# A helical minibinder against a helix-turn-helix protein

An aspartate stood out at the site we are going to look at, a negative charge on a helix right beside a patch of leucine, valine and isoleucine. It belonged to our target, a helix-turn-helix DNA binding protein. Every structure and outcome you will meet here came from computation, and none was measured.

The target's sequence was: MVHMTETKTAAPTFLTLADIARVIGVGIDSMRVYHQRASRNRRANAPKPGDLPAPDETFGRSPVWSAETVTEWIASRPGRGAGGGRPPRQA

The starting binder, 83 residues long, was: QSLKERVEKQAKKGSIESLILAMIFIIVMKRLGGDRKEIIKYAKKFIKDLKKWLKIYRKKSKSEARIIERLLKSTEKILKELQ

Modelled complex:
Amino acid sequence: MVHMTETKTAAPTFLTLADIARVIGVGIDSMRVYHQRASRNRRANAPKPGDLPAPDETFGRSPVWSAETVTEWIASRPGRGAGGGRPPRQA
Amino acid sequence: QSLKERVEKQAKKGSIESLILAMIFIIVMKRLGGDRKEIIKYAKKFIKDLKKWLKIYRKKSKSEARIIERLLKSTEKILKELQ
């Protein structure tokens, strides 16, 4: 084996909270609420369907999520559809 | 492998996960300072694929179709910012 294999960018792709907001088309303030709510639920040992998952890493002071984590989150639940976008106004 | 090949592979699969992953690659490459002309080219191709899959998903799942609509709007916004 050539031990000095060609350089590969094998590192996982990470998204910031702002990146996730852009993927799903919501404002950063909404994403912060989703993050805060999901973190609170996890602390209470009561995670809810559609909660934003725990960050996979923290770069500096910023939480980040892997592309795989974000993809599974968006695809697995209508957290996008149920509350991912702008919250509906109460009548 | 090139950004183009990865985005095209995922967009052709057409699963919701694949479409989301393709969008993620575009967004991350833009944030990391990827080639602007290349990103524009891939975003335009991705929009075409999203529109094709949107027609299919509207018949199968309104929630998944809504995901594709949001991906489409977000990609169009990125394209507008780059042009």
């Amino acid at each position: 084996m050539v031990h000095m294999t060609e350089t590969k960018t094998a590192a996982p792709t990470f998204l910031t909270l702002a990146d996730i907001a852009r993927v799903i088309g919501v404002g950063i303030d909404s994403m912060r609420v989703y993050h805060q709510r999901a973190s609170r639920n996890r602390r209470a040992n009561a995670p809810k369907p559609g909660d934003l998952p725990a960050p996979d890493e923290t770069f500096g002071r910023s939480p980040v999520w892997s592309a795989e984590t974000v993809t599974e989150w968006i695809a697995s639940r209508p957290g996008r559809g149920a509350g991912g976008g702008r919250p509906p106004r109460q009548a | 492998q090139s950004l183009k090949e990865r985005v095209e592979k995922q967009a052709k699969k057409g699963s919701i996960e694949s479409l989301i992953l393709a969008m993620i690659f575009i967004i991350v490459m833009k944030r990391l300072g990827g080639d602007r002309k290349e990103i524009i080219k891939y975003a335009k191709k991705f929009i075409k694929d999203l529109k094709k899959w949107l027609k299919i998903y509207r018949k199968k799942s309104k929630s998944e179709a809504r995901i594709i609509e949001r991906l489409l709007k977000s990609t169009e916004k990125i394209l507008k910012e780059l042009q």

The binder's second helix made most of the contacts, with some help from its fourth. It reached from the target's Thr71 and Ala75, across Leu15 and Val23, to that aspartate, Asp19. A script chose the changes, and each candidate was compared with the best design so far, which I'll call the reference. Every change was in the binder.

## The second helix, from the target's Thr13 to its hydrophobic patch

We began with Val28→Leu, and the binder's hold on the target was predicted to be weaker. Valine had rested against the target's Thr13, and leucine did the same. The longer side chain found no new partner, so perhaps it just fitted the space less well.

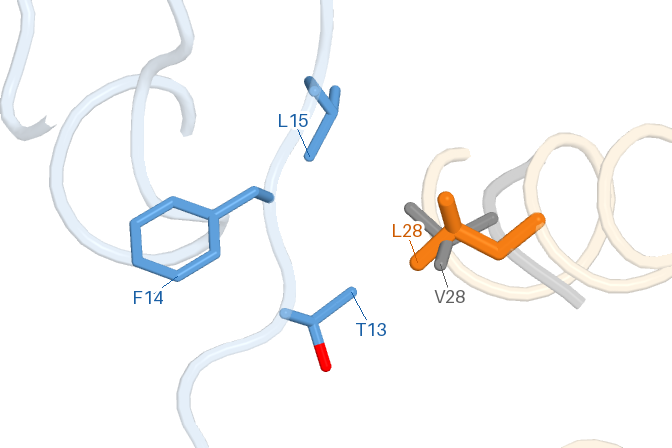
Val28→Leu near the target's Thr13, Phe14 and Leu15, with the old side chain in gray, the new one in orange and the target's residues in blue. Each close-up shows one of several predicted models, with close polar atoms joined by dashes; the text goes by what most predictions agree on, which may be fewer bonds.

What Ile24→Leu produced was much weaker predicted binding. The binder's isoleucine had nestled against the target's Leu15, Ala67 and Val70, and with leucine no reliable bound arrangement emerged. These side chains have the same atoms but branch at different points, which suggested that the patch was sensitive to shape.

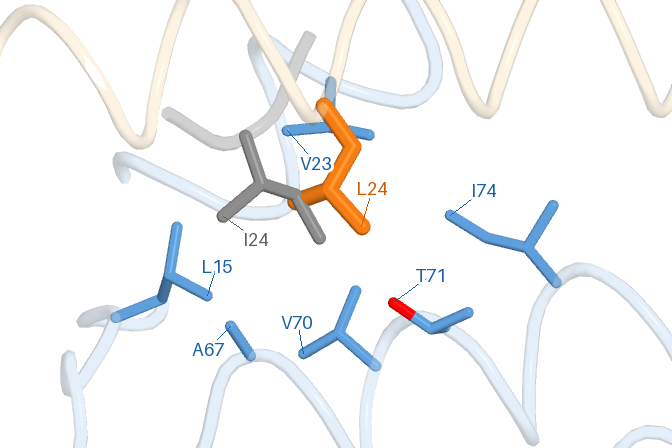
Ile24→Leu among the target's Leu15, Val23, Ala67, Val70, Thr71 and Ile74.

The Phe25→Met candidate's modelled grip was about as tight as before. Phenylalanine had only grazed the target's Thr13, and methionine made no lasting contact, so there was presumably little to lose. Elsewhere, the binder's Ser74 picked up a hydrogen bond to the backbone of the target's Gly25, with no evident benefit. The starting design remained the reference.

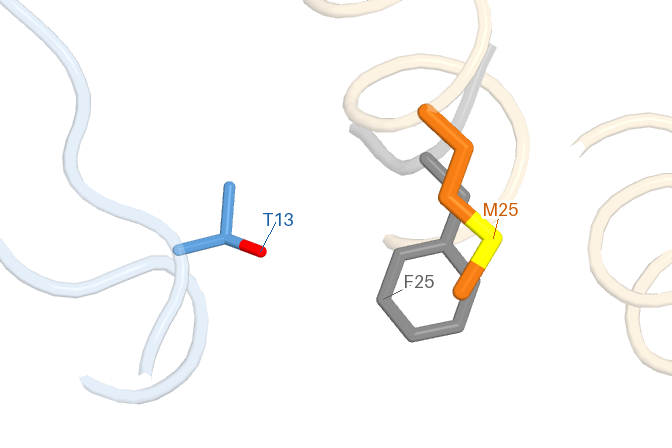
Phe25→Met beside the target's Thr13.

Computed binding strength for Ile24→Val was far lower than for the reference. Again the complex could not be placed with confidence. Valine keeps isoleucine's branch near the backbone but is a carbon shorter. Taken with leucine, this suggested that the patch formed by the target's Leu15, Ala67 and Val70 needed both the reach and the branching of isoleucine.

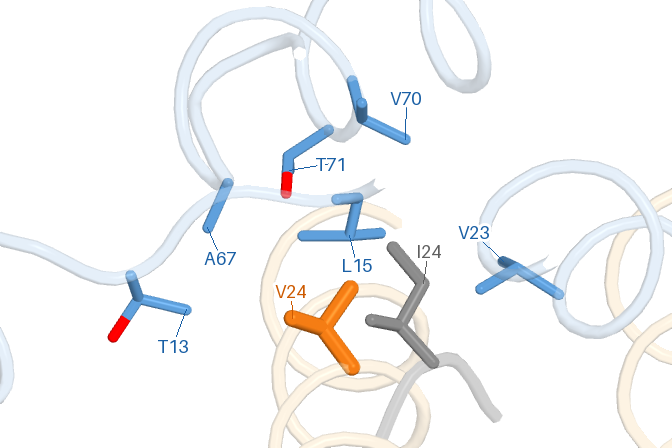
Ile24→Val with the target's Leu15, Val23, Ala67 and Val70 among the residues around it.

## Around the target's Asp19 and Thr13

With Arg31→Lys installed, the design was expected to be a far inferior binder. Arginine had lain against the target's Asp19, formed a salt bridge with it, and donated a hydrogen bond to the backbone of the target's Phe14. Lysine kept the charge, yet gave no dependable pose. Arginine's flat guanidinium group can engage several acceptors at once, and lysine's single amino group probably could not span these partners.

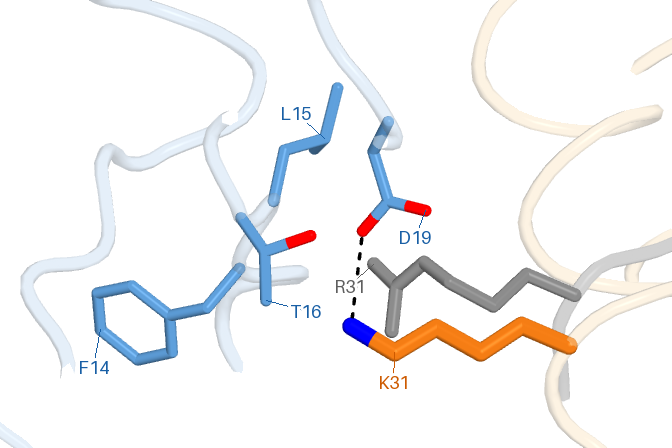
Arg31→Lys near the target's Phe14, Leu15, Thr16 and Asp19.

Versus the reference, Val28→Glu was predicted to be much the weaker binder. Valine's contact with the target's Thr13 gave way to an uncertain complex. Covering a carboxylate costs it its water, which may explain the size of the loss. Both replacements tried here were also longer than valine, so a compact, nonpolar side chain seemed the best fit.

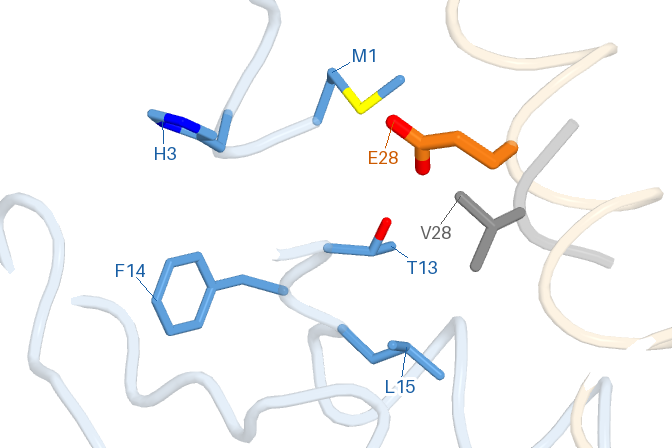
Val28→Glu near the target's Thr13, Phe14 and Leu15, with its Met1 and His3 also drawn.

## The helices facing the target's Val23

In the Leu71→Phe candidate, on the binder's fourth helix, the modelled hold was far weaker. Leucine had just brushed the target's Val23. Phenylalanine sat properly against it, and the binder's Ile24 now touched it too. So the added contact did not explain the result, and I can only suggest that the ring disturbed how the binder's helices sat together.

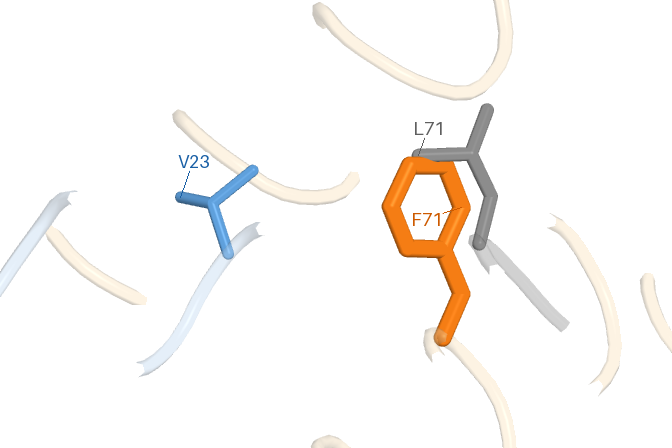
Leu71→Phe beside the target's Val23.

Leu71→Val produced much weaker predicted binding as well. Leucine's faint contact with the target's Val23 hardly seemed enough to account for it, yet no trustworthy pose remained. Since a larger and a smaller residue both fared badly, leucine may have served mainly to support the binder's own structure behind the interface.

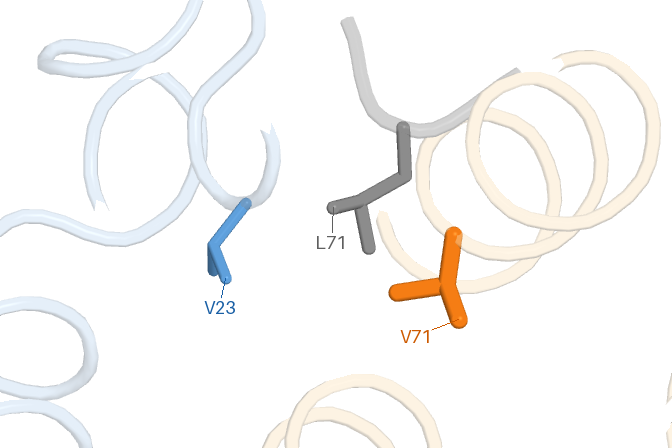
Leu71→Val beside the target's Val23.

The Met23→Leu candidate's predicted grip was tighter than before. Methionine on the binder's second helix had pressed against the target's Val23, and so did leucine, so the contacts offered no explanation. One possibility is that a long, flexible methionine was a liability in this spot. Leu23 was carried forward in the new reference.

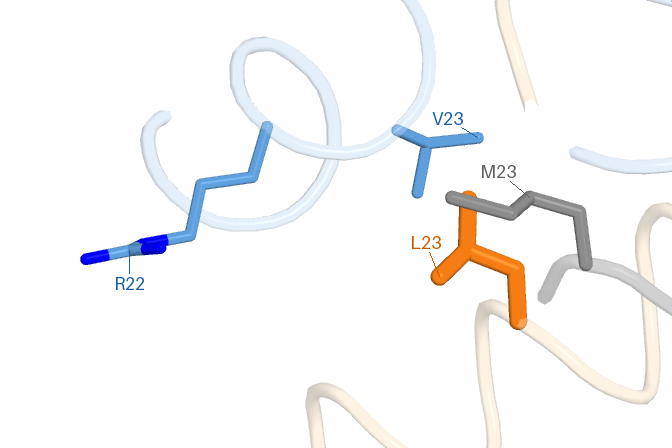
Met23→Leu next to the target's Arg22 and Val23.

Binding strength for Ile27→Leu was computed to be far below that of this reference. Isoleucine had lain across the target's Asp19, Arg22 and Val23, and leucine kept the latter two but lost Asp19. Even charged residues offer carbon surface to pack against, and moving the branch apparently spoiled the fit along this target helix.

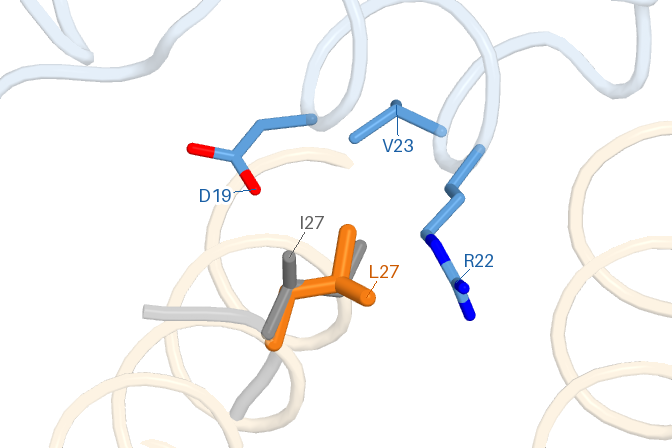
Ile27→Leu against the target's Asp19, Arg22 and Val23.

## The charged ends of the site and the helices behind

With Arg31→Phe installed, we had what was predicted to be a far poorer binder. No convincing complex was found. A phenyl ring has bulk, but it could supply neither the salt bridge to the target's Asp19 nor the hydrogen bond to its Phe14 backbone. As with lysine, the likely problem was the loss of arginine's particular polar contacts.

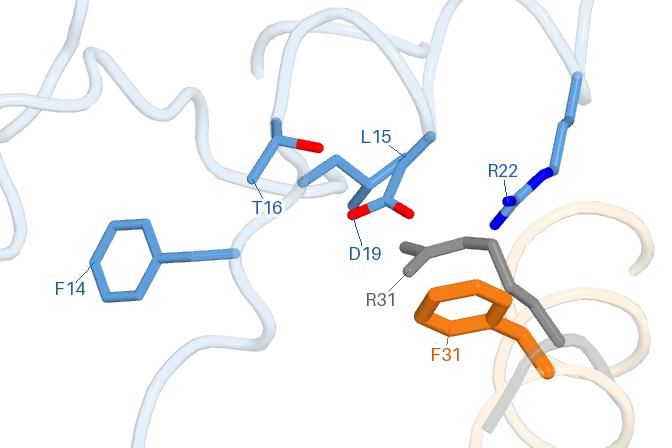
Arg31→Phe near the target's Phe14, Leu15, Thr16, Asp19 and Arg22.

Versus the reference, Glu17→Arg was predicted to be the stronger binder. At the other end of the second helix, glutamate had leaned on the target's Thr71 and Ala75. Arginine kept that packing and added a salt bridge to the target's Glu72, so matching the local negative charge was the likely benefit. A hydrogen bond also appeared between the binder's Arg6 and the target's Thr13. The reference now carried both Arg17 and Leu23.

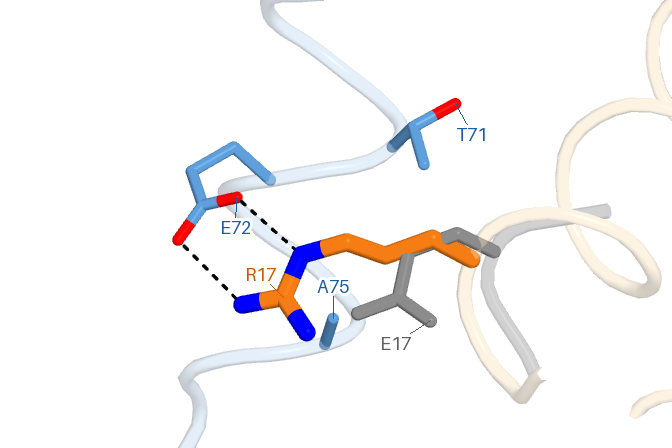
Glu17→Arg beside the target's Thr71, Glu72 and Ala75.

In the Tyr42→Phe candidate, the expected hold on the target was essentially unchanged. This position lay on the binder's third helix, and neither ring made steady contact with the target. The binder's Arg6 lost its hydrogen bond to the target's Thr13 at no clear cost, which suggested that the bond mattered little. Tyrosine stayed.

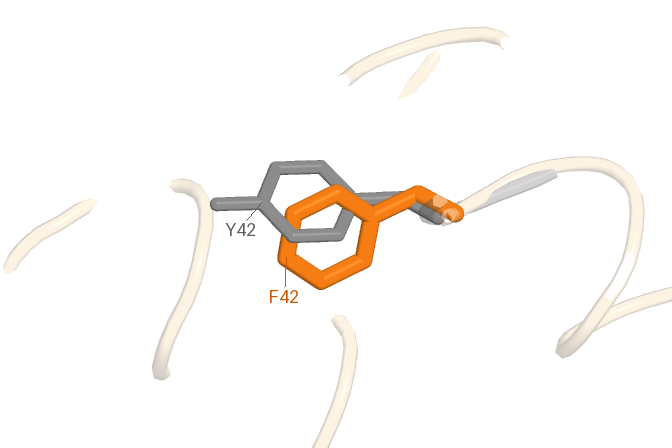
Tyr42→Phe, with no target residue close enough to be drawn.

## The second helix over the target's Ile74 and along its first helix

What Ile20→Val gave us was weaker modelled binding. Isoleucine had covered the target's Thr71, Ile74 and Ala75, and the shorter valine no longer reached Ala75. The binder's Arg6 also let go of the target's Thr13, but given the previous candidate, the lost nonpolar packing was the likelier cause.

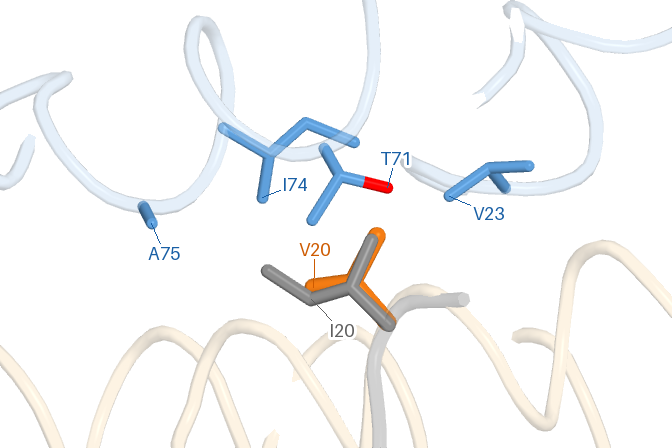
Ile20→Val among the target's Val23, Thr71, Ile74 and Ala75.

The Arg31→Glu candidate's predicted grip was looser than the reference's. Arginine's salt bridge to the target's Asp19, its packing on Asp19 and Thr16, and its hydrogen bond to the Phe14 backbone all disappeared. In their place, one negative charge sat near another. Other contacts shifted too: the binder's Ile16 met the target's Ala75 and its Ile24 met the target's Val23, while its Arg70 came near the like-charged target Arg77 and its Arg6 bond was lost.

You might have expected charge reversal to cost more than lysine or phenylalanine did, but the drop was smaller. The reference had changed since those candidates, so the comparison was indirect. All three results pointed to a preference for arginine.

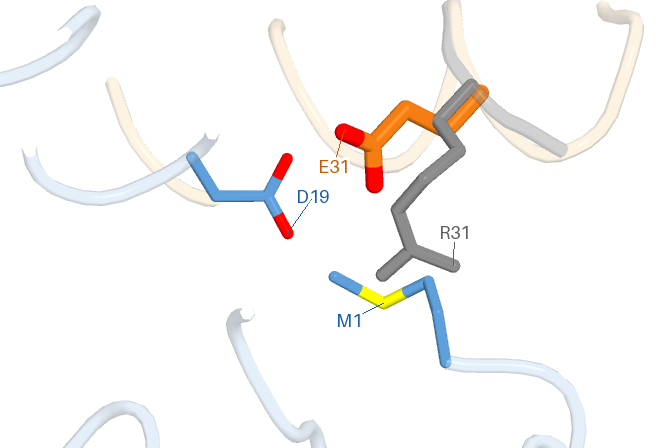
Arg31→Glu with the target's Met1 and Asp19, the old binder laid onto the new pose.

Computed binding strength for Leu23→Ala was about level with the reference. Alanine lost leucine's contact with the target's Val23, but the binder's Ile24 now touched that valine, perhaps compensating. The Arg6 hydrogen bond again came away. So leucine's earlier advantage may have owed more to removing methionine than to its own packing, and since alanine and leucine both favor helices, that property may have helped. Leu23 was retained.

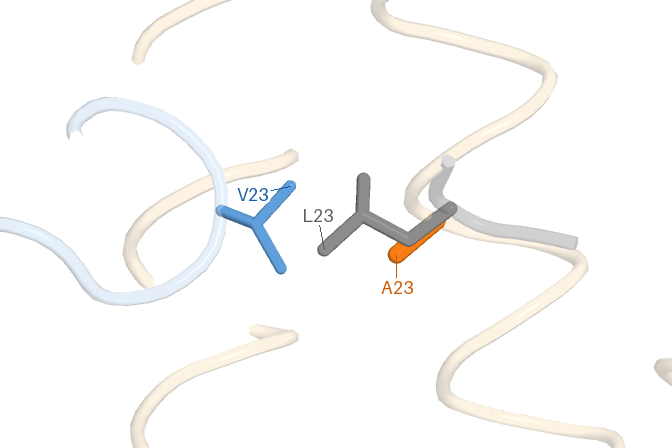
Leu23→Ala beside the target's Val23.

## What this target wanted from a binder

The best design overall combined Met23→Leu with Glu17→Arg. It was predicted to bind far better than the start, and its interface was modelled with confidence.

Its sequence was: QSLKERVEKQAKKGSIRSLILALIFIIVMKRLGGDRKEIIKYAKKFIKDLKKWLKIYRKKSKSEARIIERLLKSTEKILKELQ

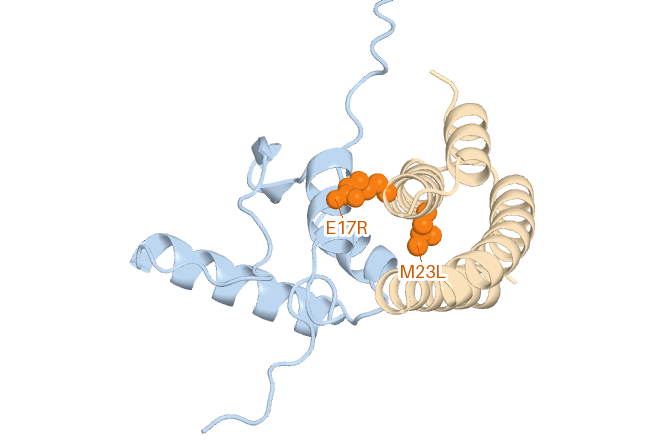
The whole final complex, with the target in pale blue, the binder in pale orange and the side chains that differ from the start as orange spheres.

The predictions favored a closely fitted row of isoleucines on the binder's second helix. Ile20 covered the target's Thr71, Ile74 and Ala75, Ile24 met its Leu15, Ala67 and Val70, and Ile27 lay along its Asp19, Arg22 and Val23. They also favored an arginine at each end of that row, with Arg17 facing the target's Glu72, and Arg31 engaging its Asp19 and Phe14 backbone.

Around that core, they preferred a compact valine at binder position 28 and leucine at 71. Position 23 accepted leucine or alanine, while 25 and 42 tolerated the one change tried at each. The binder's fourth helix also made a salt bridge from Glu81 to the target's Arg22 and hydrogen bonds from Arg70 and Ser74 to the target's backbone, though none of those binder residues was varied.

What the predictions argued against was shortening or rebranching the isoleucines, replacing Arg31 even with another positive residue, resizing Leu71, or putting an acid at binder position 17, 28 or 31. On this surface, even a chemically similar side chain was often predicted to bind much more weakly when its shape differed.